Interviewer: The target is the bacterial HTH-type transcriptional regulator SarZ: MVNGGYKNDLNLDEKVMMAVVRLAEFFKKNSANIFKNYGLTFPQYNVLRVLDSSENRQNTISNVGKIMLVSGANMTGIAKRLEKNGFLLRKSDPRDERVTLLKITPKGREQLKNISSEKDANIARYLEHFSDEQKKEVLALLRSVIRETDLY

The starting minibinder is: MTFKEVFKKYILDDPEHAQELAKEFEKAVKESNASEEDKERLLRALQILKHAPDFLFFGGGSSEYVERVTSAIRKAIVDTLRVVFGGSQ

Folding the sequences together gives this model.
């Protein structure tokens, strides 16, 4: 028998927040599985995203690392694995052979598209039973809470 | 309501606006009278803001990485406001 009224006796506010925590943990795990199924790690995915949005879909390995807040040593390892899998090309900058340029390939761009589509479809599956009006109401409530935090 | 509260409410409290804000700030930096060195630094910092949805995406980085990205985003916004609209640094 549960006693004391505290353990296992959540009030409504606590029930709401526990549901949010549980959903956040579920979707985090679900997203990680999506990357894994497409043969990418999170940092590898983000390198491709930065390149895809860069002018001419290329950028220096140094700039990508600065944008991602990732060290030069880690960037070299990430780029080598992406090149091995055909998702980007590495080449020397003609103006300065010490500078490495990364360019996302069509195969890399297709992988980004596949992951984005899978993510959207996966999220939509769990929310499809709700009207847009219901989703907007929930979103507004959640944003109201976020505005009272120091999250950013 | 203080300037800090308005800034937080309209610039920092909704990460979904990060890409639109980054585009507006990039335009302002490019059109400003800032030095070319400052423009290059600010535009690079604003790329972090532009990619915030990706870098903060579920299941991605450690708590420490998420906090570093968040701090860098705030700094990029503050620095841009100072250099483009403020006085000397």
């Amino acid at each position: 028998m549960v006693n004391g009224g505290y353990k296992n006796d959540l009030n409504l506010d606590e029930k709401v927040m526990m549901a949010v925590v549980r959903l956040a943990e579920f979707f985090k795990k679900n997203s990680a599985n999506i990357f894994k199924n497409y043969g990418l790690t999170f940092p590898q995915y983000n390198v491709l995203r930065v390149l895809d949005s860069s002018e001419n879909r290329q950028n220096t390995i140094s700039n990508v690392g600065k944008i991602m807040l990732v060290s030069g040593a880690n960037m070299t390892g990430i780029a080598k694995r992406l090149e091995k899998n055909g998702f980007l090309l590495r080449k020397s900058d003609p103006r300065d052979e010490r500078v490495t340029l990364l360019k996302i390939t069509p195969k890399g761009r297709e992988q980004l598209k596949n992951i984005s589509s899978e993510k959207d479809a996966n999220i939509a599956r769990y929310l499809e039973h709700f009207s847009d009006e219901q989703k907007k109401e929930v979103l507004a409530l959640l944003r109201s809470v976020i505005r009272e935090t120091d999250l950013y | 309501m203080t300037f800090k509260e308005v800034f937080k409410k309209y610039i920092l409290d909704d990460p979904e606006h990060a890409q639109e804000l980054a585009k507006e700030f990039e335009k302002a930096v490019k059109e400003s009278n800032a030095s070319e060195e400052d423009k290059e630094r600010l535009l690079r910092a604003l790329q972090i803001l532009k990619h915030a949805p990706d870098f903060l995406f579920f299941g991605g980085g450690s708590s420490e990485y998420v906090e570093r990205v968040t701090s860098a985003i705030r700094k990029a916004i503050v620095d841009t406001l100072r250099v483009v609209f403020g006085g000397s640094q």

Designer: Every structure and binding outcome here comes from prediction rather than measurement.

Interviewer: Take Q47S+F55Y. In the binder's third helix, Gln47 touches target Ile67, while Phe55 sits against target Asn46, Val50, Ile67 and Met68. Does this variant bind better or worse than the start?

Designer: Worse; predicted binding drops, so the start remains the working design. Ser47 still reaches Ile67, but Tyr55 keeps only Asn46. Its hydroxyl may suit that largely nonpolar patch poorly, though the two substitutions aren't separated here.

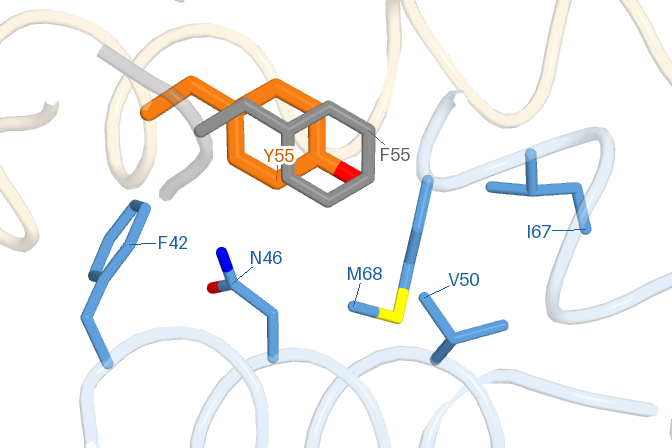
F55Y is shown with the old side chain in gray, the new one in orange, and target Phe42, Asn46, Val50, Ile67 and Met68 in blue. Each close-up shows one of several predicted models, with close polar atoms joined by dashes; a bond that most other predictions lack is treated as absent in the text.

Interviewer: Binder Asp54 forms a salt bridge with target Arg49, and binder Leu56 has no steady partner. Does D54N+L56F damage binding?

Designer: It doesn't; predicted binding is stable, and the working design stays. Asn54 only grazes Arg49, and Phe56 finds no partner either. The binder shifts, bringing its Phe7 against target Ile146 and Arg147, which may offset the lost bridge.

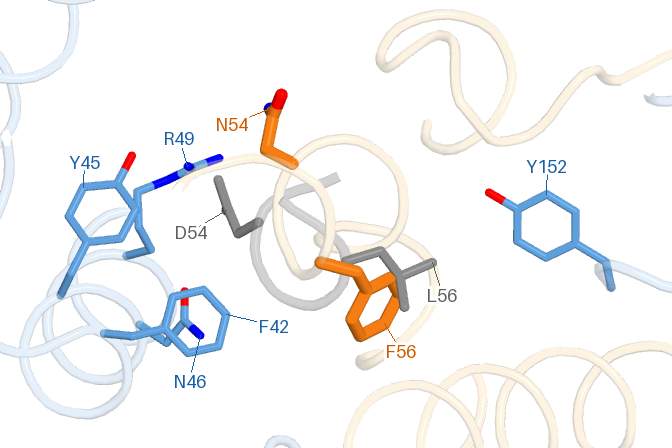
D54N+L56F is shown with target Phe42, Tyr45, Asn46, Arg49 and Tyr152.

Interviewer: Binder Ile48, also in the third helix, rests on target Ile67. Is binding preserved, improved or reduced following I48M?

Designer: Preserved, in the prediction. The longer methionine reaches target Leu69 as well as Ile67, but one hydrophobic side chain seems to serve about as well as the other. Ile48 stays.

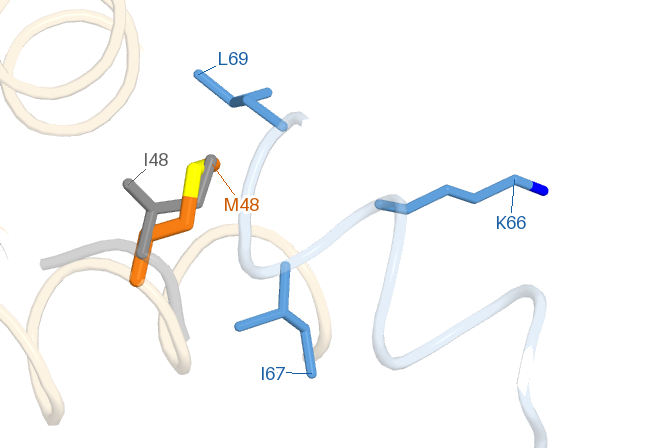
I48M is shown with target Lys66, Ile67 and Leu69.

Interviewer: Binder Gln47 touches target Ile67, and binder His51 lies against target Val50 while hydrogen bonding to Ser53. Would Q47W+H51Y hold the target more firmly?

Designer: No, less firmly, as modelled. Both new rings contact target Val50 and Ser53, but binder Phe55 loses Val50 and Ile67, and binder Ile48 loses Ile67. The added bulk probably crowds out existing packing, and neither substitution is kept.

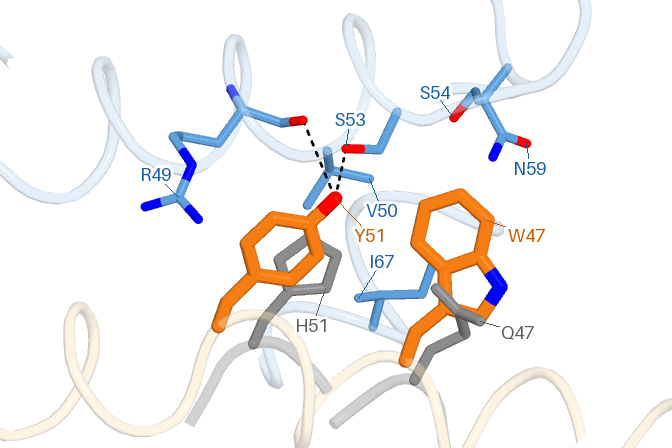
Q47W+H51Y is shown with target Arg49, Val50, Ser53, Ser54 and Ile67.

Interviewer: Thr70, in the binder's fourth helix, touches the target's terminal Tyr152. Does T70L improve affinity?

Designer: Yes, predicted affinity improves, and T70L joins the working design. Leucine meets the same tyrosine, plausibly offering its ring more nonpolar surface. Elsewhere, binder Ile48 picks up target Leu69.

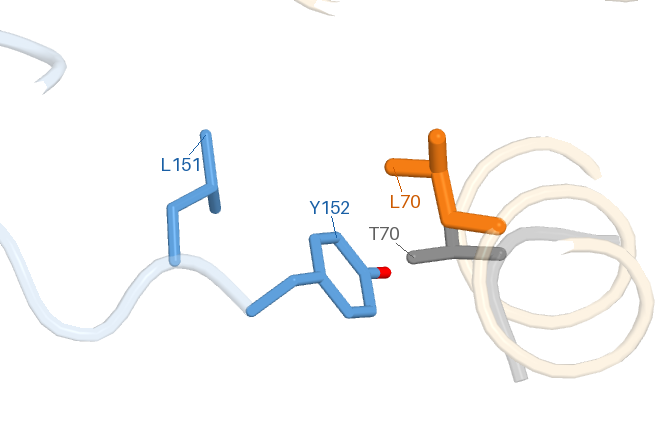
T70L is shown with target Leu151 and Tyr152.

Interviewer: Asp13, in a binder loop, now forms salt bridges with target Arg143 and Arg147. Binder Arg44, in the third helix, sits near the like charge of target Lys66. Is D13Y+R44Q better or worse?

Designer: Better; computed binding improves, and both are carried forward. Gln44 hydrogen bonds to target Asn63 and leans on Lys66, while Tyr13 has no steady contact in this variant. Relief of charge repulsion may outweigh the lost bridges, but neither substitution can be credited alone.

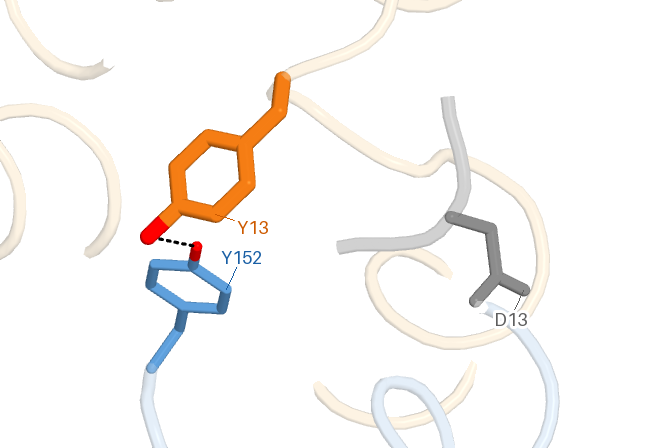
D13Y is shown with target Tyr152, the old binder overlaid on the new pose.

Interviewer: Phe7, in the binder's first helix, rests against target Tyr152. Does F7Y harm binding?

Designer: It doesn't; modelled binding holds level. Tyr7 contacts target Asp150 and Leu151 instead, apparently an even trade along the target's tail. The working design is unchanged.

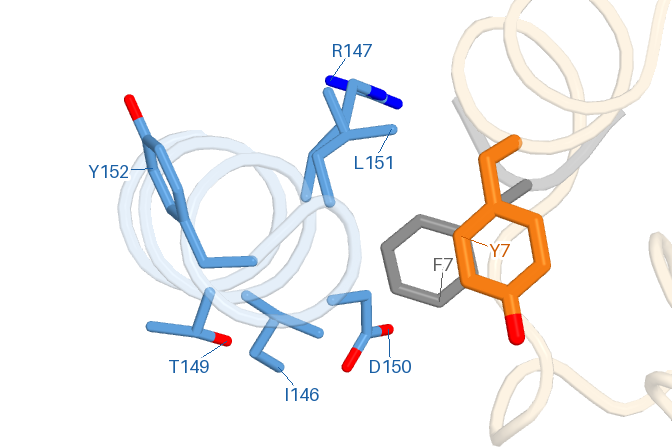
F7Y is shown with target Ile146, Arg147, Asp150, Leu151 and Tyr152.

Interviewer: Binder Arg74, in the fourth helix, touches target Tyr152, as Phe7 does. Is binding preserved, improved or reduced with F7Y+R74V?

Designer: Reduced, by prediction, so the pair is set aside. Tyr7 stays on Tyr152, but Val74 has no steady contact. Since F7Y alone changes little, R74V is the likely cause, perhaps because valine is too short to reach the tail.

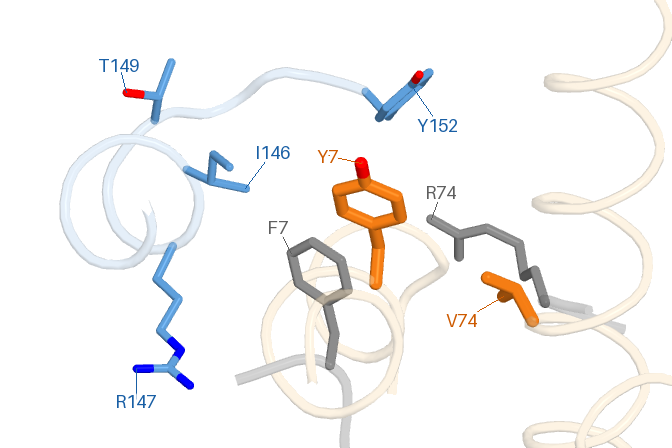
F7Y+R74V is shown with target Ile146, Arg147, Thr149 and Tyr152.

Interviewer: Binder Phe55 still nestles among target Asn46, Val50, Ile67 and Met68. Would F55Y by itself give a firmer hold?

Designer: No, the predicted hold is far weaker, and Phe55 stays. Tyr55 leaves that patch and merely brushes target Phe42, while binder Asp54 loses its packing against target Arg49. The only addition is a hydroxyl, suggesting that the site lacks either room or a hydrogen bonding partner for it.

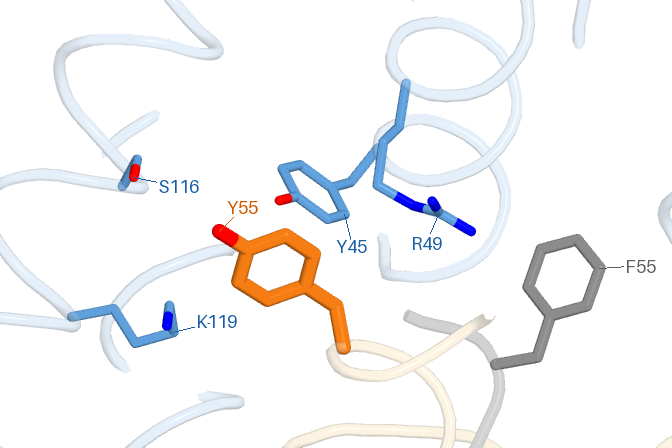
F55Y is shown with target Tyr45, Arg49, Ser116 and Lys119, the old binder overlaid on the new pose.

Interviewer: Binder Gln47 lies against target Ile67. Does Q47R raise affinity?

Designer: No, expected affinity is steady, so Gln47 remains. Arginine keeps Ile67, presumably through its nonpolar stem, and hydrogen bonds to target Asn63. Such a bond may add little when water can satisfy the same groups.

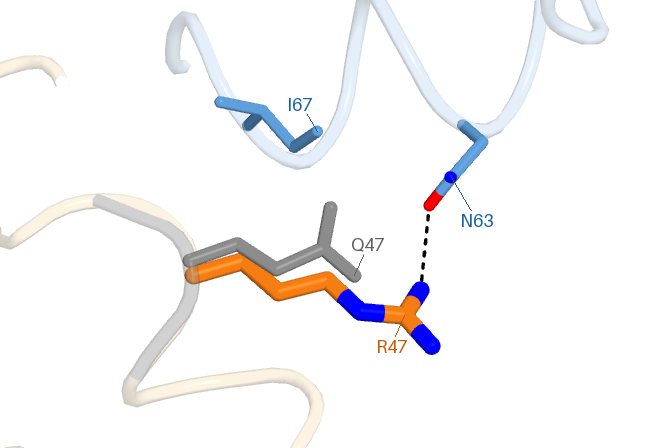
Q47R is shown with target Asn63 and Ile67.

Interviewer: Binder Phe7 touches target Tyr152, and Phe58, in the loop after the binder's third helix, contacts target Ser31, Phe35 and Lys119. Does F7Q+F58V bind better or worse?

Designer: Better; predicted binding improves, and both enter the working design. Gln7 only skims the target's tail. Val58 settles on target Phe27 and Lys28, while binder Phe57 gains target Ser31 and Ile34. A smaller neighbour may let Phe57 seat more fully, although the effects of the two substitutions can't be told apart.

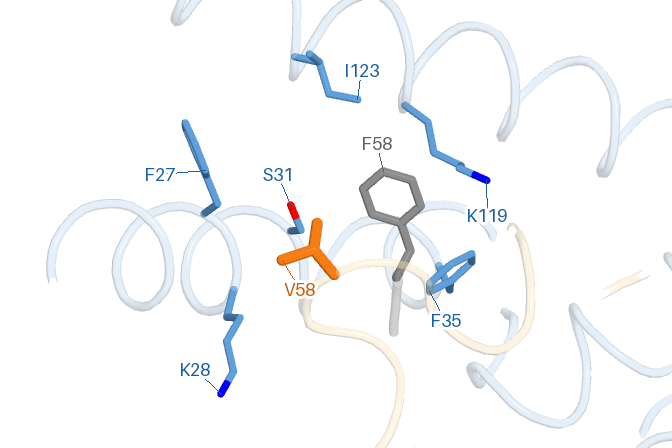
F58V is shown with target Phe27, Lys28, Ser31, Phe35 and Lys119.

Interviewer: Ile11, in a binder loop, touches target Arg143, and binder Asp54 now bridges to target Arg49 and Lys119. Does I11D+D54P damage binding?

Designer: It does; computed binding suffers badly, and the pair is dropped. Asp11 gains a salt bridge with Arg143, but Pro54 touches Arg49 without either former bridge, and binder Phe57 loses target Ser31, Ile34 and Phe35. Asparagine was tolerated at 54 in an earlier pair, so proline's backbone constraint may matter beyond the lost charge. Asp11 could also contribute.

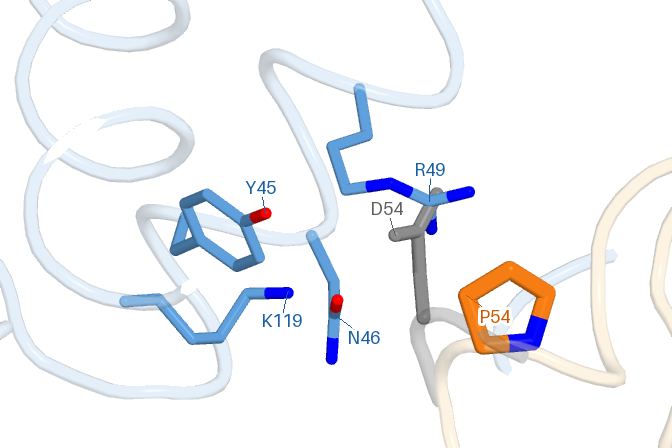
D54P is shown with target Tyr45, Asn46, Arg49 and Lys119.

Interviewer: Binder Gln44 now only grazes target Asn63, Lys66 and Ile67, while binder Phe55 occupies its usual patch. Does Q44Y+F55L preserve, improve or reduce binding?

Designer: It greatly reduces predicted binding, so neither is kept. Tyr44 lies against Asn63 and Lys66, but Leu55 retains only target Met68. Leucine probably cannot span the patch as a flat ring does, though Tyr44 may share the blame.

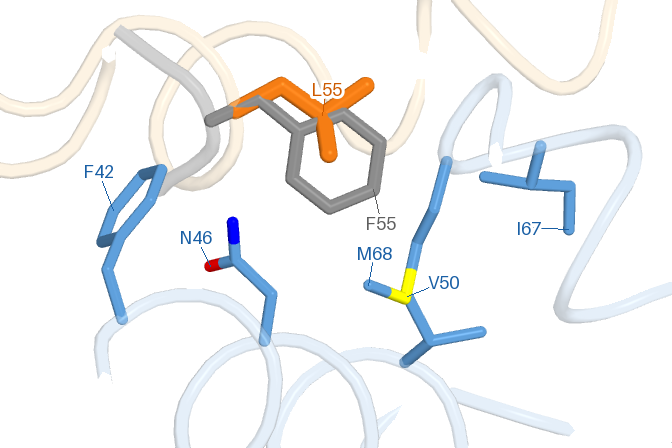
F55L is shown with target Phe42, Asn46, Val50, Ile67 and Met68.

Interviewer: F55S+G59L changes that same ring along with binder Gly59, a loop residue in faint contact with target Lys28 and Ala32. Would it hold on more firmly?

Designer: No, less firmly in the prediction, and the working design stands. Ser55 just brushes target Lys119, while Leu59 meets target Phe27 and Lys28. The binder shifts, breaking its Asp54 bridge to target Arg49. The new loop contacts seemingly fail to replace what the ring provides.

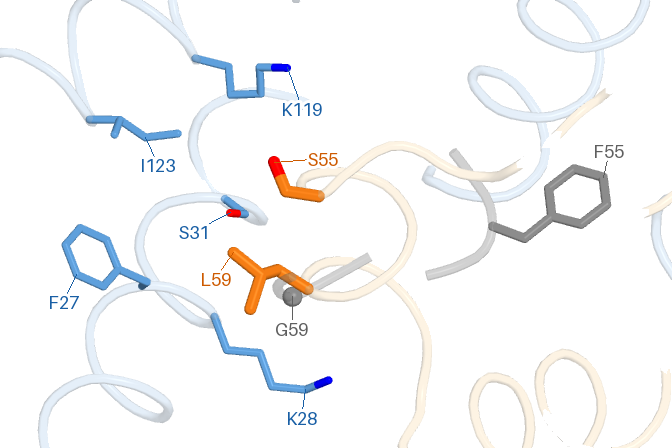
F55S+G59L is shown with target Phe27, Lys28, Ser31 and Lys119, the old binder overlaid on the new pose.

Interviewer: Binder Gly60, in the same loop, makes only glancing contact with target Phe42. Does G60E improve affinity?

Designer: No, predicted affinity falls sharply, so Gly60 stays. Glu60 reaches target Lys29, but binder Asp54 loses target Arg49 and binder Phe55 loses target Asn46. Glycine allows tight turns and close approaches, which this loop may need to position the residues before it.

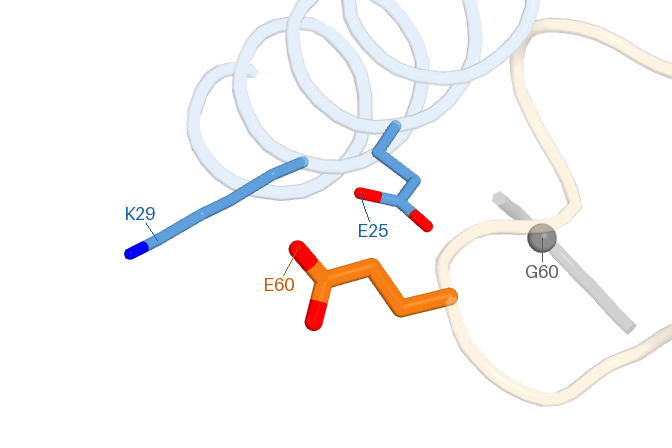
G60E is shown with target Glu25 and Lys29, the old binder overlaid on the new pose.

Interviewer: G60D+R74I alters that glycine and binder Arg74, which now bridges to target Asp150, rests on target Tyr152 and hydrogen bonds to its backbone. Is that better or worse?

Designer: Far worse, as computed, and it is not adopted. Asp60 scarcely reaches target Ala32 and Phe42, Ile74 has no steady partner, and binder Phe57 loses target Ile34 and Phe35. A disturbed loop and a released tail could both contribute.

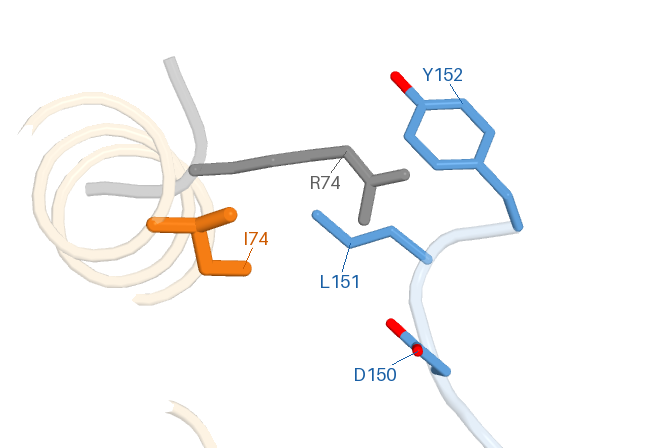
R74I is shown with target Asp150, Leu151 and Tyr152.

Interviewer: F55W enlarges the binder ring that sits on target Asn46, Val50, Ile67 and Met68. Does it hurt binding?

Designer: It does; modelled binding suffers, and Phe55 is retained. Trp55 makes no lasting contact, binder Ile48 loses target Leu69, and binder Asp54 loses target Arg49. The indole is probably too large for the site.

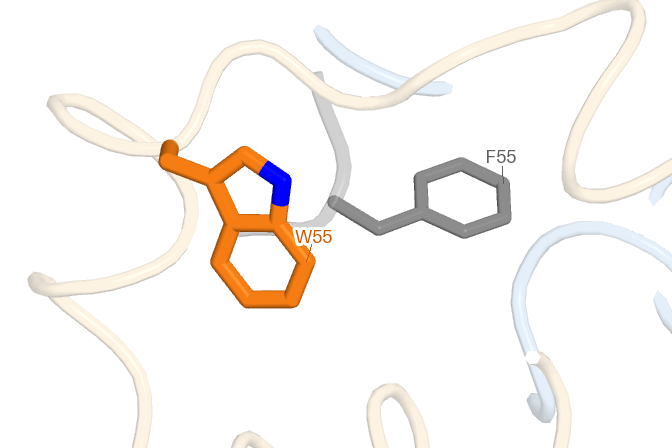
F55W is shown with the old binder overlaid on the new pose and no target residue close enough to draw.

Interviewer: Which design comes out best overall?

Designer: The one carrying F7Q+D13Y+R44Q+F58V+T70L. It is predicted to bind far better than the start, with a confidently modelled interface: MTFKEVQKKYILYDPEHAQELAKEFEKAVKESNASEEDKERLLQALQILKHAPDFLFVGGGSSEYVERVLSAIRKAIVDTLRVVFGGSQ

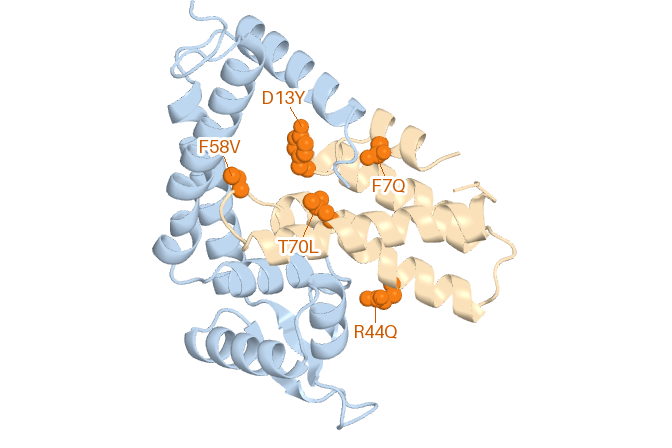
The whole final complex shows the target in pale blue and the binder in pale orange, with side chains that differ from the start as orange spheres.

Interviewer: What does this target want from a binder?

Designer: Above all, the predictions favor phenylalanine at binder position 55, against target Asn46, Val50, Ile67 and Met68. Every variant with something larger, smaller or more polar there fares worse. Around it, binder His51 meets target Val50 and Ser53, and a hydrophobic residue at 48 meets target Leu69. Binder Asp54 pairs with target Arg49 and Lys119, though its charge may be dispensable.

In the following loop, they favor Phe57 against target Ile34 and Phe35, with a compact valine at 58 and glycine at 60. From the fourth helix, binder Tyr65 and Arg68 hydrogen bond to the backbone of target Met68 and Leu69. The target's tail is best served by nonpolar Leu70 on Tyr152 and long, positive Arg74 reaching both Tyr152 and Asp150. Neutral glutamine at binder position 44, near target Lys66, is favored too, but like the substitutions at 7, 13 and 58, it is supported only as part of a pair.

The predictions argue against bulky rings at binder positions 47 and 51 together, acidic residues at 60, short branched side chains at 74 and probably proline at 54. New contacts seem to be worth little when they cost the packing around binder Phe55 and Phe57.